# A minibinder against an actinomycete stress-response A/B barrel domain protein

Target sequence: MIVNLLRFRFRDDVTEAGRDAVLAAMRRTAGVESAAFGTVGRDLGDPAEGYTHAYCVGVADIAALERYLHDPVHLAGDDVILPSLARLSAVRFTDDADPETGAKMGELVRAKLEKYPDWERQLKAIPA

Starting binder, 68 residues: SSAERADLIARAKRAIAETLREQFGLEPADLRNADVSIRDYGDGTVSVIFVFEDPDDEPVAVAGTVRR

Backbone model:
Amino acid sequence: MIVNLLRFRFRDDVTEAGRDAVLAAMRRTAGVESAAFGTVGRDLGDPAEGYTHAYCVGVADIAALERYLHDPVHLAGDDVILPSLARLSAVRFTDDADPETGAKMGELVRAKLEKYPDWERQLKAIPA
Amino acid sequence: SSAERADLIARAKRAIAETLREQFGLEPADLRNADVSIRDYGDGTVSVIFVFEDPDDEPVAVAGTVRR
């Protein structure tokens, strides 16, 4: 299992309707075929850390991760999600015993950045 | 300018037409009453974000990236 855990906060200029629509897009992304599980909701951690929401998805293996990263629902979702964020933190972890899993994941992410320049731009524009 | 804004919006609608049809069962004309936001990245690229209400469902957002 490879898990992607995001914590985020919306930009102040996003309306309530805009936030609801972004959360709906995240639910669609979390529900794609390649996702073994996924959810999105309110962050219950310390508000002083600057996050209000969290997203979590698990994929079974590297093959599923590749399908997940390139899924049209995920790609179209990111086009509305990423521009709406004021802050984003990403943690990835795995229970896979294969020592190459981290390197294989890194190759898939690098390939995605190269293939989709708009995605790279959208990610890099979010303050750390 | 208002002409540049209208051009960006029209081009963004064309860019997202397949997504609208395949994922939402909609056409670009269905966005006529959408709230529109434009985010300029400063490199000649903009995101055009459409937020609209389905009368029977939650709000929907779609976005397209276009060049100035």
């Amino acid at each position: 299992m490879i898990v992607n855990l995001l914590r985020f906060r919306f930009r102040d200029d996003v309306t309530e309707a805009g936030r609801d629509a972004v959360l709906a897009a995240m639910r669609r992304t979390a529900g794609v075929e390649s996702a073994a599980f996924g959810t999105v909701g309110r962050d219950l951690g310390d508000p002083a850390e600057g996050y209000t929401h969290a997203y979590c998805v698990g994929v079974a293996d590297i093959a599923a991760l590749e399908r997940y990263l390139h899924d049209p629902v995920h790609l179209a979702g990111d086009d509305v999600i990423l521009p709406s964020l004021a802050r984003l933190s990403a943690v990835r972890f795995t229970d896979d015993a294969d020592p190459e899993t981290g390197a294989k994941m890194g190759e898939l992410v690098r390939a995605k950045l190269e293939k989709y320049p708009d995605w790279e731009r959208q990610l890099k524009a979010i303050p750390a | 300018s208002s002409a540049e804004r209208a051009d960006l919006i029209a081009r963004a609608k064309r860019a997202i037409a397949e997504t609208l049809r395949e994922q939402f069962g909609l056409e670009p004309a269905d966005l006529r009453n959408a709230d529109v936001s434009i985010r300029d990245y400063g490199d000649g690229t903009v995101s055009v974000i459409f937020v609209f209400e389905d009368p029977d469902d939650e709000p929907v957002a779609v976005a397209g990236t276009v060049r100035r």

The site was mostly helical. The binder laid three strands across target A17, G18, V80 and P83, a largely nonpolar patch flanked by acidic D20, D79 and D118. Its first helix reached target R28, P72 and V73, and a loop met target R121 and A125.

All structures and binding outcomes here are predictions, with no experimental measurements behind them. Each step made substitutions in the baseline, the best design up to that point.

## 1. I49→V/T65→V

Binder I49 rested on target P83, and T65 on target D118. Compared with the baseline, the variant's predicted binding was judged far worse. No reliable complex emerged. Shortening I49 or removing a hydroxyl beside an aspartate may have been responsible.

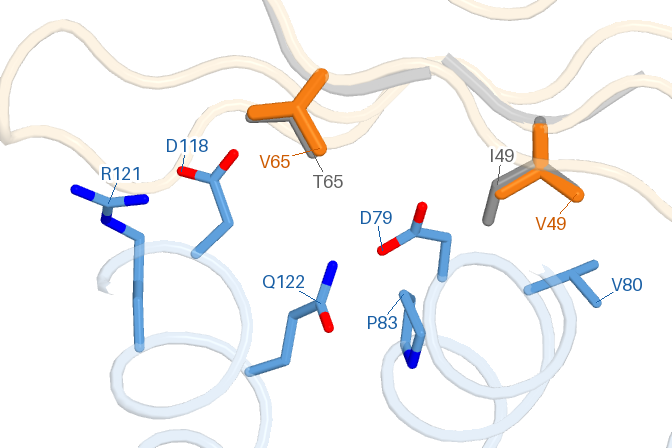
I49→V/T65→V overlaid on the baseline pose near target P83 and D118, with old side chains gray, new ones orange and target residues blue. Only one of the repeated predictions is pictured each time, with dashes for its possible hydrogen bonds; the text goes by what most predictions agree on, which may be fewer bonds.

## 2. D30→Q/D35→E/S47→K/E53→T

Binder S47 grazed target P83, while the other three had no lasting contacts. With these substitutions, binding was predicted to improve, and the variant became the baseline.

K47 formed a salt bridge with target D79, lay against P83 and hydrogen-bonded to Q122. E35 hydrogen-bonded to target T15, T53 brushed target A17, and Q30 stayed free. Longer side chains at 35 and 47 plausibly reached polar partners that shorter ones could not, though no substitution was tested alone.

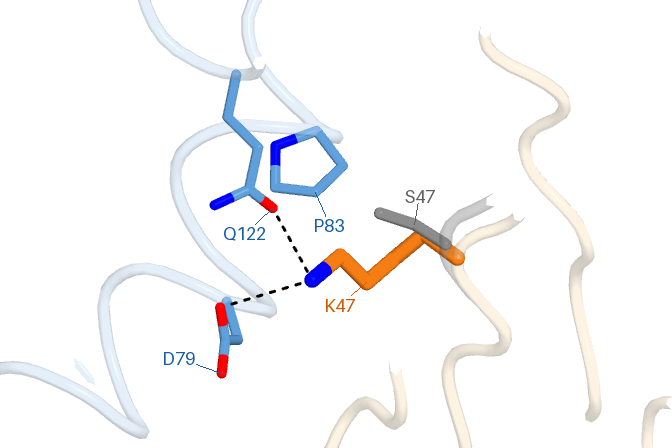
S47→K beside target D79, P83 and Q122.

## 3. Q23→G/P59→L

Binder Q23 hydrogen-bonded to the target's P72 backbone and touched V73; P59 sat against target D20 and A21. Modelled recognition of the target was poorer.

L59 kept proline's partners, but G23 held none, and binder F24 lost target R28. Glycine lacks a side chain and tends to destabilize helices, so it may have loosened this edge.

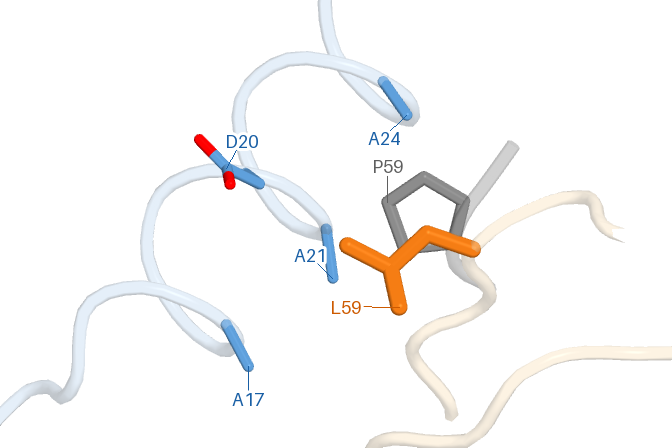
P59→L near target A17, D20, A21 and A24.

## 4. F24→Y/Y41→D/K47→N/A61→Y

Binder F24 touched target R28, Y41 covered target R121, Q122 and A125, K47 paired with target D79, and A61 faced target A21 and V80. The prediction flagged a large affinity loss.

The binder could not be placed with confidence. Tyrosine may have overfilled alanine's space, although losing the ring at 41 or the charge at 47 could also have mattered.

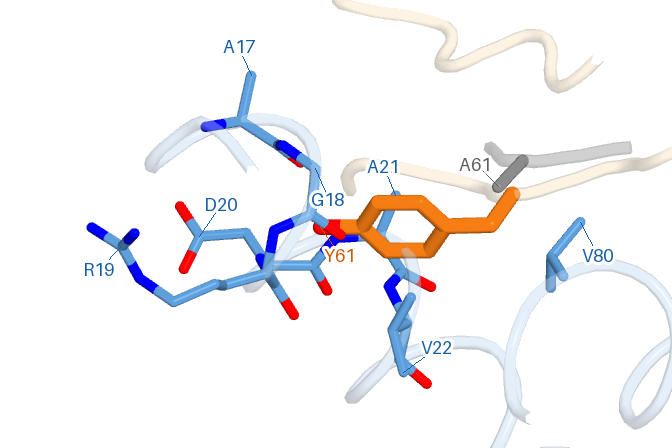
A61→Y overlaid on the baseline pose near target A21, V22 and V80.

## 5. Q23→D/R67→Y

Binder Q23 engaged target P72 and V73, while R67 lay near the similarly charged target R121. Once substituted, the binder was expected to bind worse.

Neither new residue held a contact, and binder F24 again lost target R28. Aspartate cannot donate glutamine's hydrogen bond, a loss that probably outweighed any relief from repulsion at 67.

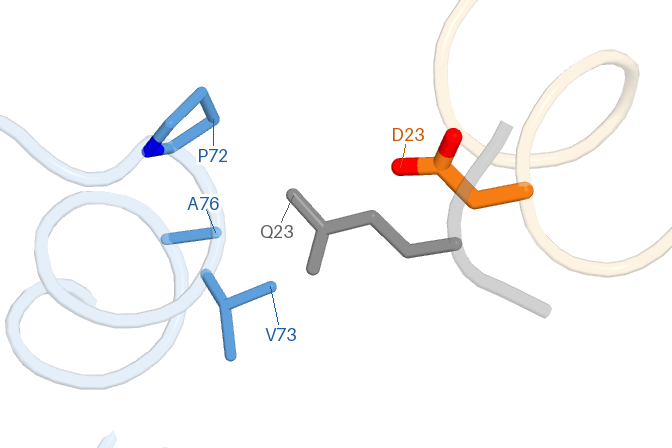
Q23→D near target P72, V73 and A76.

## 6. Y41→L/P59→D

Binder Y41 spanned target R121, Q122 and A125, and P59 met target D20 and A21. The modelled complex bound less tightly than the baseline.

L41 retained only target Q122, while D59 put a negative charge beside target D20. Reduced packing and repulsion were both plausible costs.

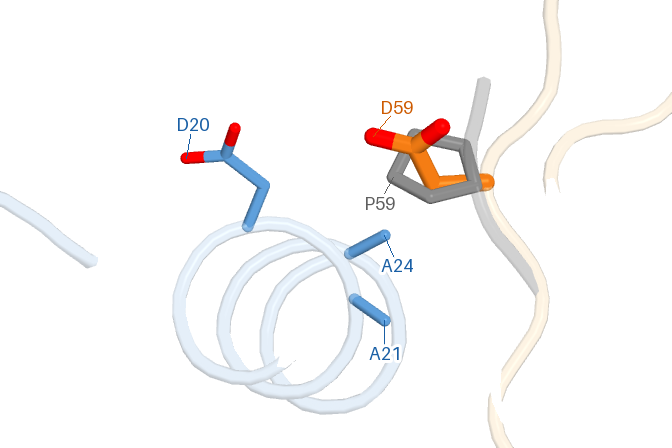
P59→D beside target D20, A21 and A24.

## 7. Y41→H/P59→K

The same binder residues changed: the tyrosine on target R121, Q122 and A125, and the proline on target D20 and A21. Computed binding was judged far worse than the baseline's.

H41 hydrogen-bonded to target D118 and R121 but lost A125. K59 touched target A17, D20 and A21 without forming a salt bridge. Binder T45 also lost target R121, and K47 its hydrogen bond to target Q122. These mixed changes did not readily explain so large a drop.

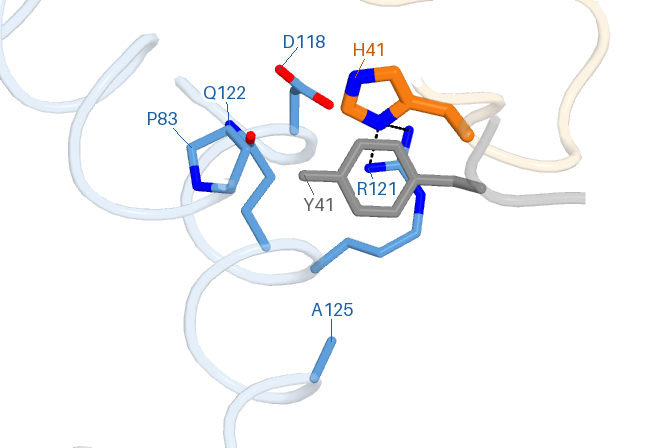
Y41→H among target D118, R121, Q122 and A125.

## 8. R39→I/T45→N/V51→R/A63→I

Binder R39 touched target R11 and hydrogen-bonded to the P83 backbone. T45 met target R121, V51 target A17, G18 and A21, and A63 target D79 and V80. Binding was predicted to be severely compromised.

No dependable arrangement was found. Larger residues at 51 and 63 may have crowded the target's helices, and isoleucine could not supply arginine's side-chain hydrogen bond.

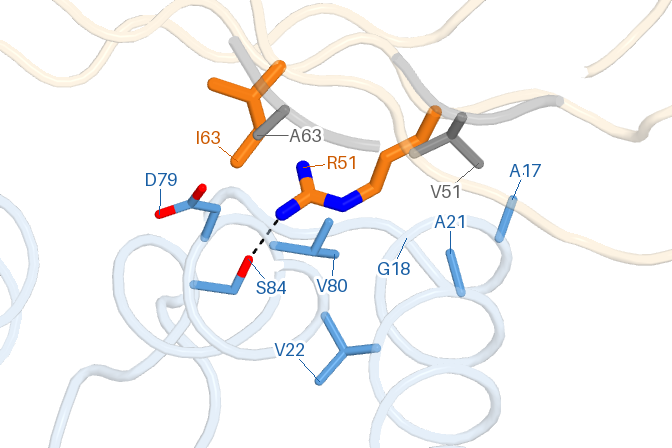
V51→R/A63→I near target A17, G18, A21, D79 and V80.

## 9. P28→E/R67→P

Binder P28 had no regular partner, and R67 still lay near target R121. Predicted recognition was better, and both substitutions were carried forward.

Neither new residue contacted the target steadily. Removing repulsion at 67 may have helped, a benefit that Q23→D could have masked in step 5. An effect of E28 on the binder's second helix was also possible.

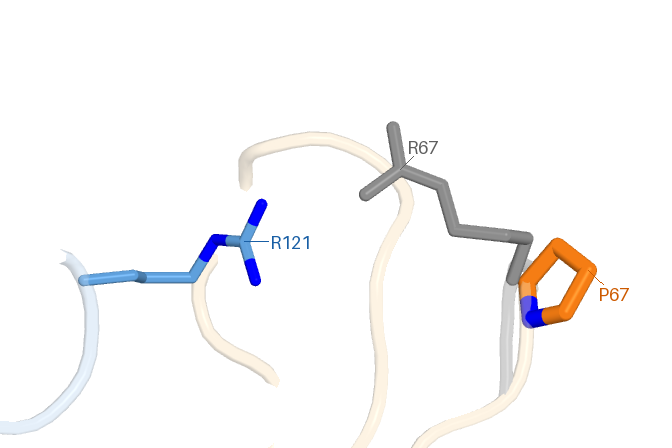
R67→P with target R121.

## 10. Y41→K/I49→V/V51→W/V60→W

Binder Y41 covered target R121, Q122 and A125, I49 met target P83, V51 met target A17 and G18, and V60 skimmed target A21. The calculation flagged a probable large loss of affinity.

The binding geometry was unresolved. Tryptophans may have been too bulky against the target helix, and K41 may have repelled target R121.

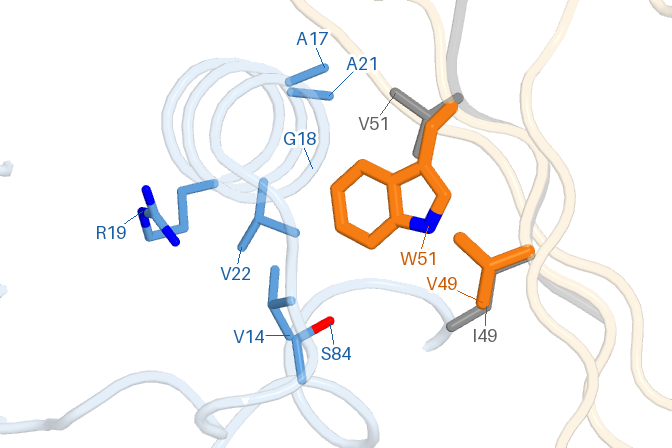
V51→W/I49→V overlaid on the baseline pose near target A17, G18, A21 and S84.

## 11. V60→Y/A63→Y

Binder V60 lightly touched target A21, and A63 rested on target D79. With two tyrosines, the binder was expected to bind far worse.

No trustworthy complex was obtained. As in steps 4 and 10, large rings on the strands may have prevented a close approach.

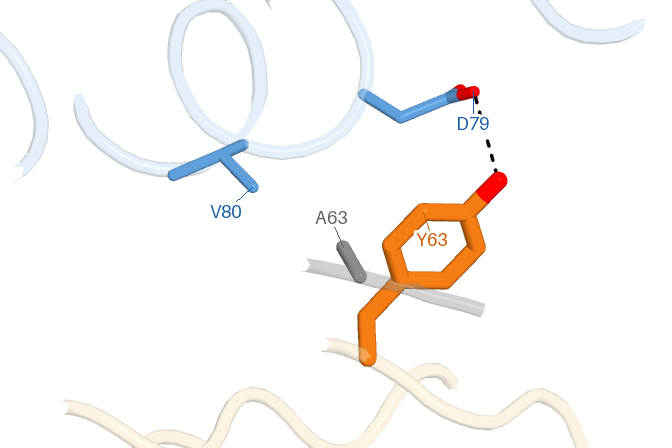
A63→Y near target D79 and V80.

## 12. I16→S/D57→G

Neither binder residue had a persistent target contact. The predicted complex bound more tightly, and this variant became the baseline.

S16 and G57 also stayed off the target, while binder I49 gained target V80. A subtle shift in the fold was possible, but the contacts left the gain largely unexplained.

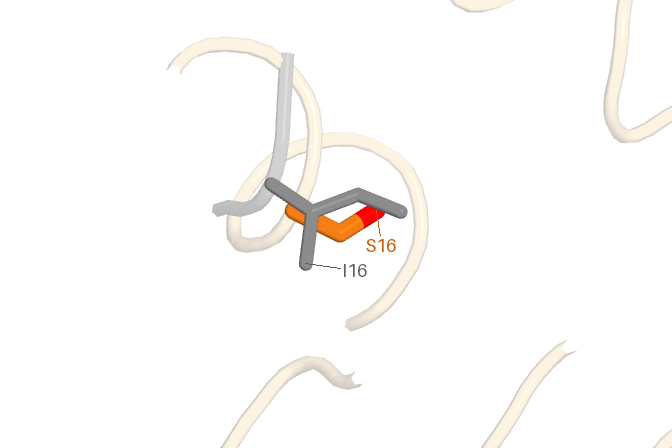
I16→S, with no target residue close enough to draw.

## 13. P59→K/A61→V

Binder P59 lay against target D20 and A21, and A61 against target A21 and V80. Predicted binding was judged far worse than the baseline's.

K59 added target A17 and V61 added target V22, but binder I49 lost target V80. Valine may have wedged the surfaces apart, although K59 had also accompanied a large drop in step 7. Extra contacts did not guarantee a better fit.

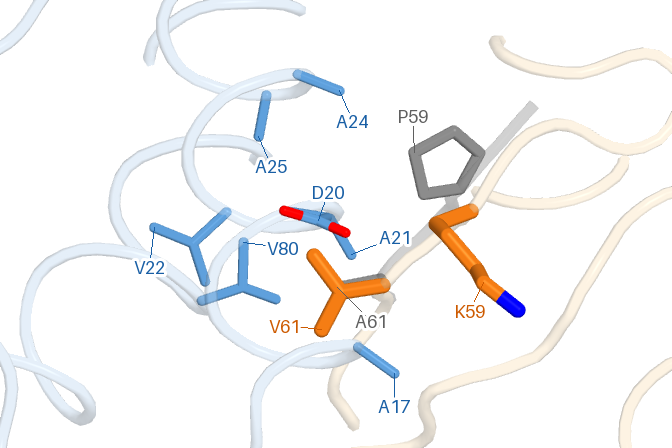
P59→K/A61→V near target A17, D20, A21, V22 and V80.

## 14. F24→E/R39→Y

Binder F24 leaned on target R28, while R39 touched target R11 and hydrogen-bonded to the P83 backbone. The model suggested that these substitutions would compromise binding.

E24 formed a salt bridge with target R28, and Y39 lay against target R11 and P83. However, the hydrogen bonds from binder positions 23 and 39 to the target backbone disappeared, and the new charge pair apparently did not compensate.

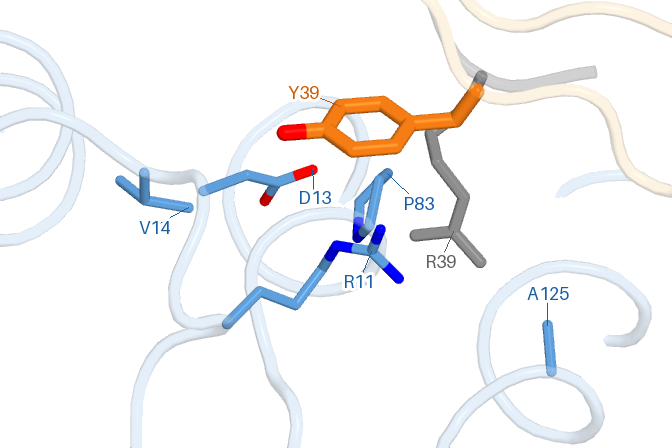
R39→Y near target R11, D13 and P83.

## 15. T45→S/V51→Q

Binder T45 contacted target R121, and V51 target A17 and G18. Computed recognition was poorer.

S45 scarcely reached target R121, while Q51 kept valine's partners and added target A21. Possible costs were the missing methyl group, a polar amide on a nonpolar patch, and the loss of two strand-favoring, β-branched residues.

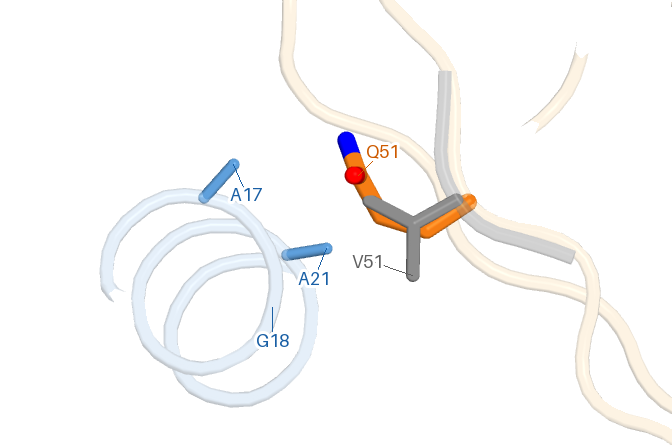
V51→Q beside target A17, G18 and A21.

## 16. F24→I/K47→R

Binder F24 rested on target R28; K47 by now bridged target D79 and D118 and touched P83 and Q122. The complex was predicted to bind far less tightly.

R47 kept both salt bridges but lost target P83. I24 made no stable contact, and neighboring Q23 lost its hydrogen bond to target P72. Shape seemed to matter even when charge and hydrophobicity were conserved.

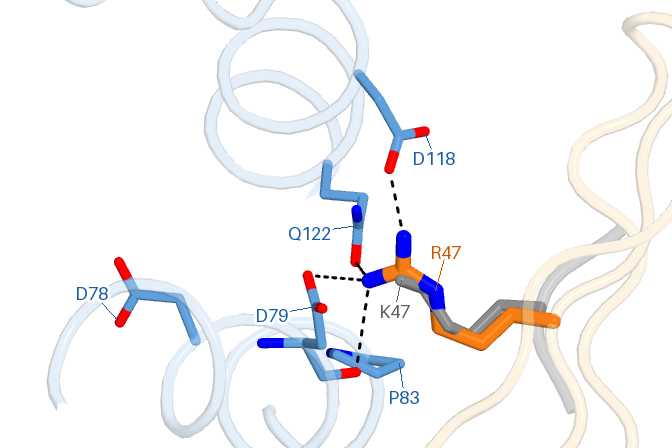
K47→R among target D79, P83, D118 and Q122.

## The final design and its interface

The best design came from step 12 and carried D30→Q/D35→E/S47→K/E53→T, P28→E/R67→P and I16→S/D57→G. It was predicted to bind far better than the start, with a confidently modelled interface.

Final sequence: SSAERADLIARAKRASAETLREQFGLEEAQLRNAEVSIRDYGDGTVKVIFVFTDPDGEPVAVAGTVPR

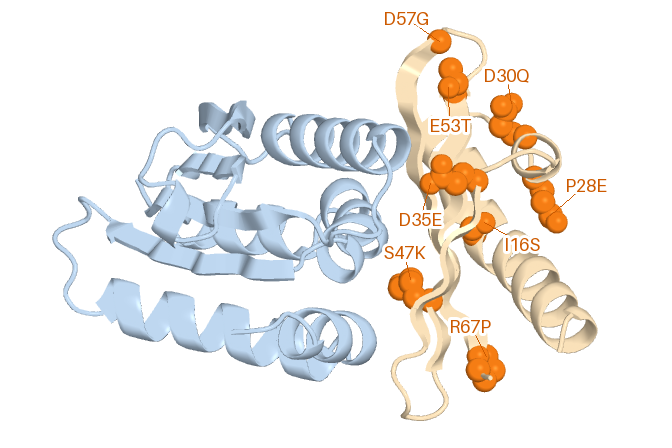
The final complex, with the target pale blue, the binder pale orange and side chains that differ from the start as orange spheres.

Because substitutions always came in groups, preferences at single positions remained inferences. At the center, the predictions favored compact, nonpolar binder residues: I49 on target V80 and P83, V51 on target A17 and G18, P59 and A61 around target A21, and A63 against target D79.

Around that center they favored long polar side chains: K47 between target D79, D118 and Q122, E35 reaching target T15, and the donors Q23 and R39 reaching the target backbone at P72 and P83. Aromatic F24 and Y41 suited target R28 and R121 respectively, with binder D43 and T45 also engaging the latter.

The predictions disfavored added bulk on the central strands, charge at binder position 59, loss of the hydrogen bonds to the target backbone and, more tentatively, positive charge near target R121.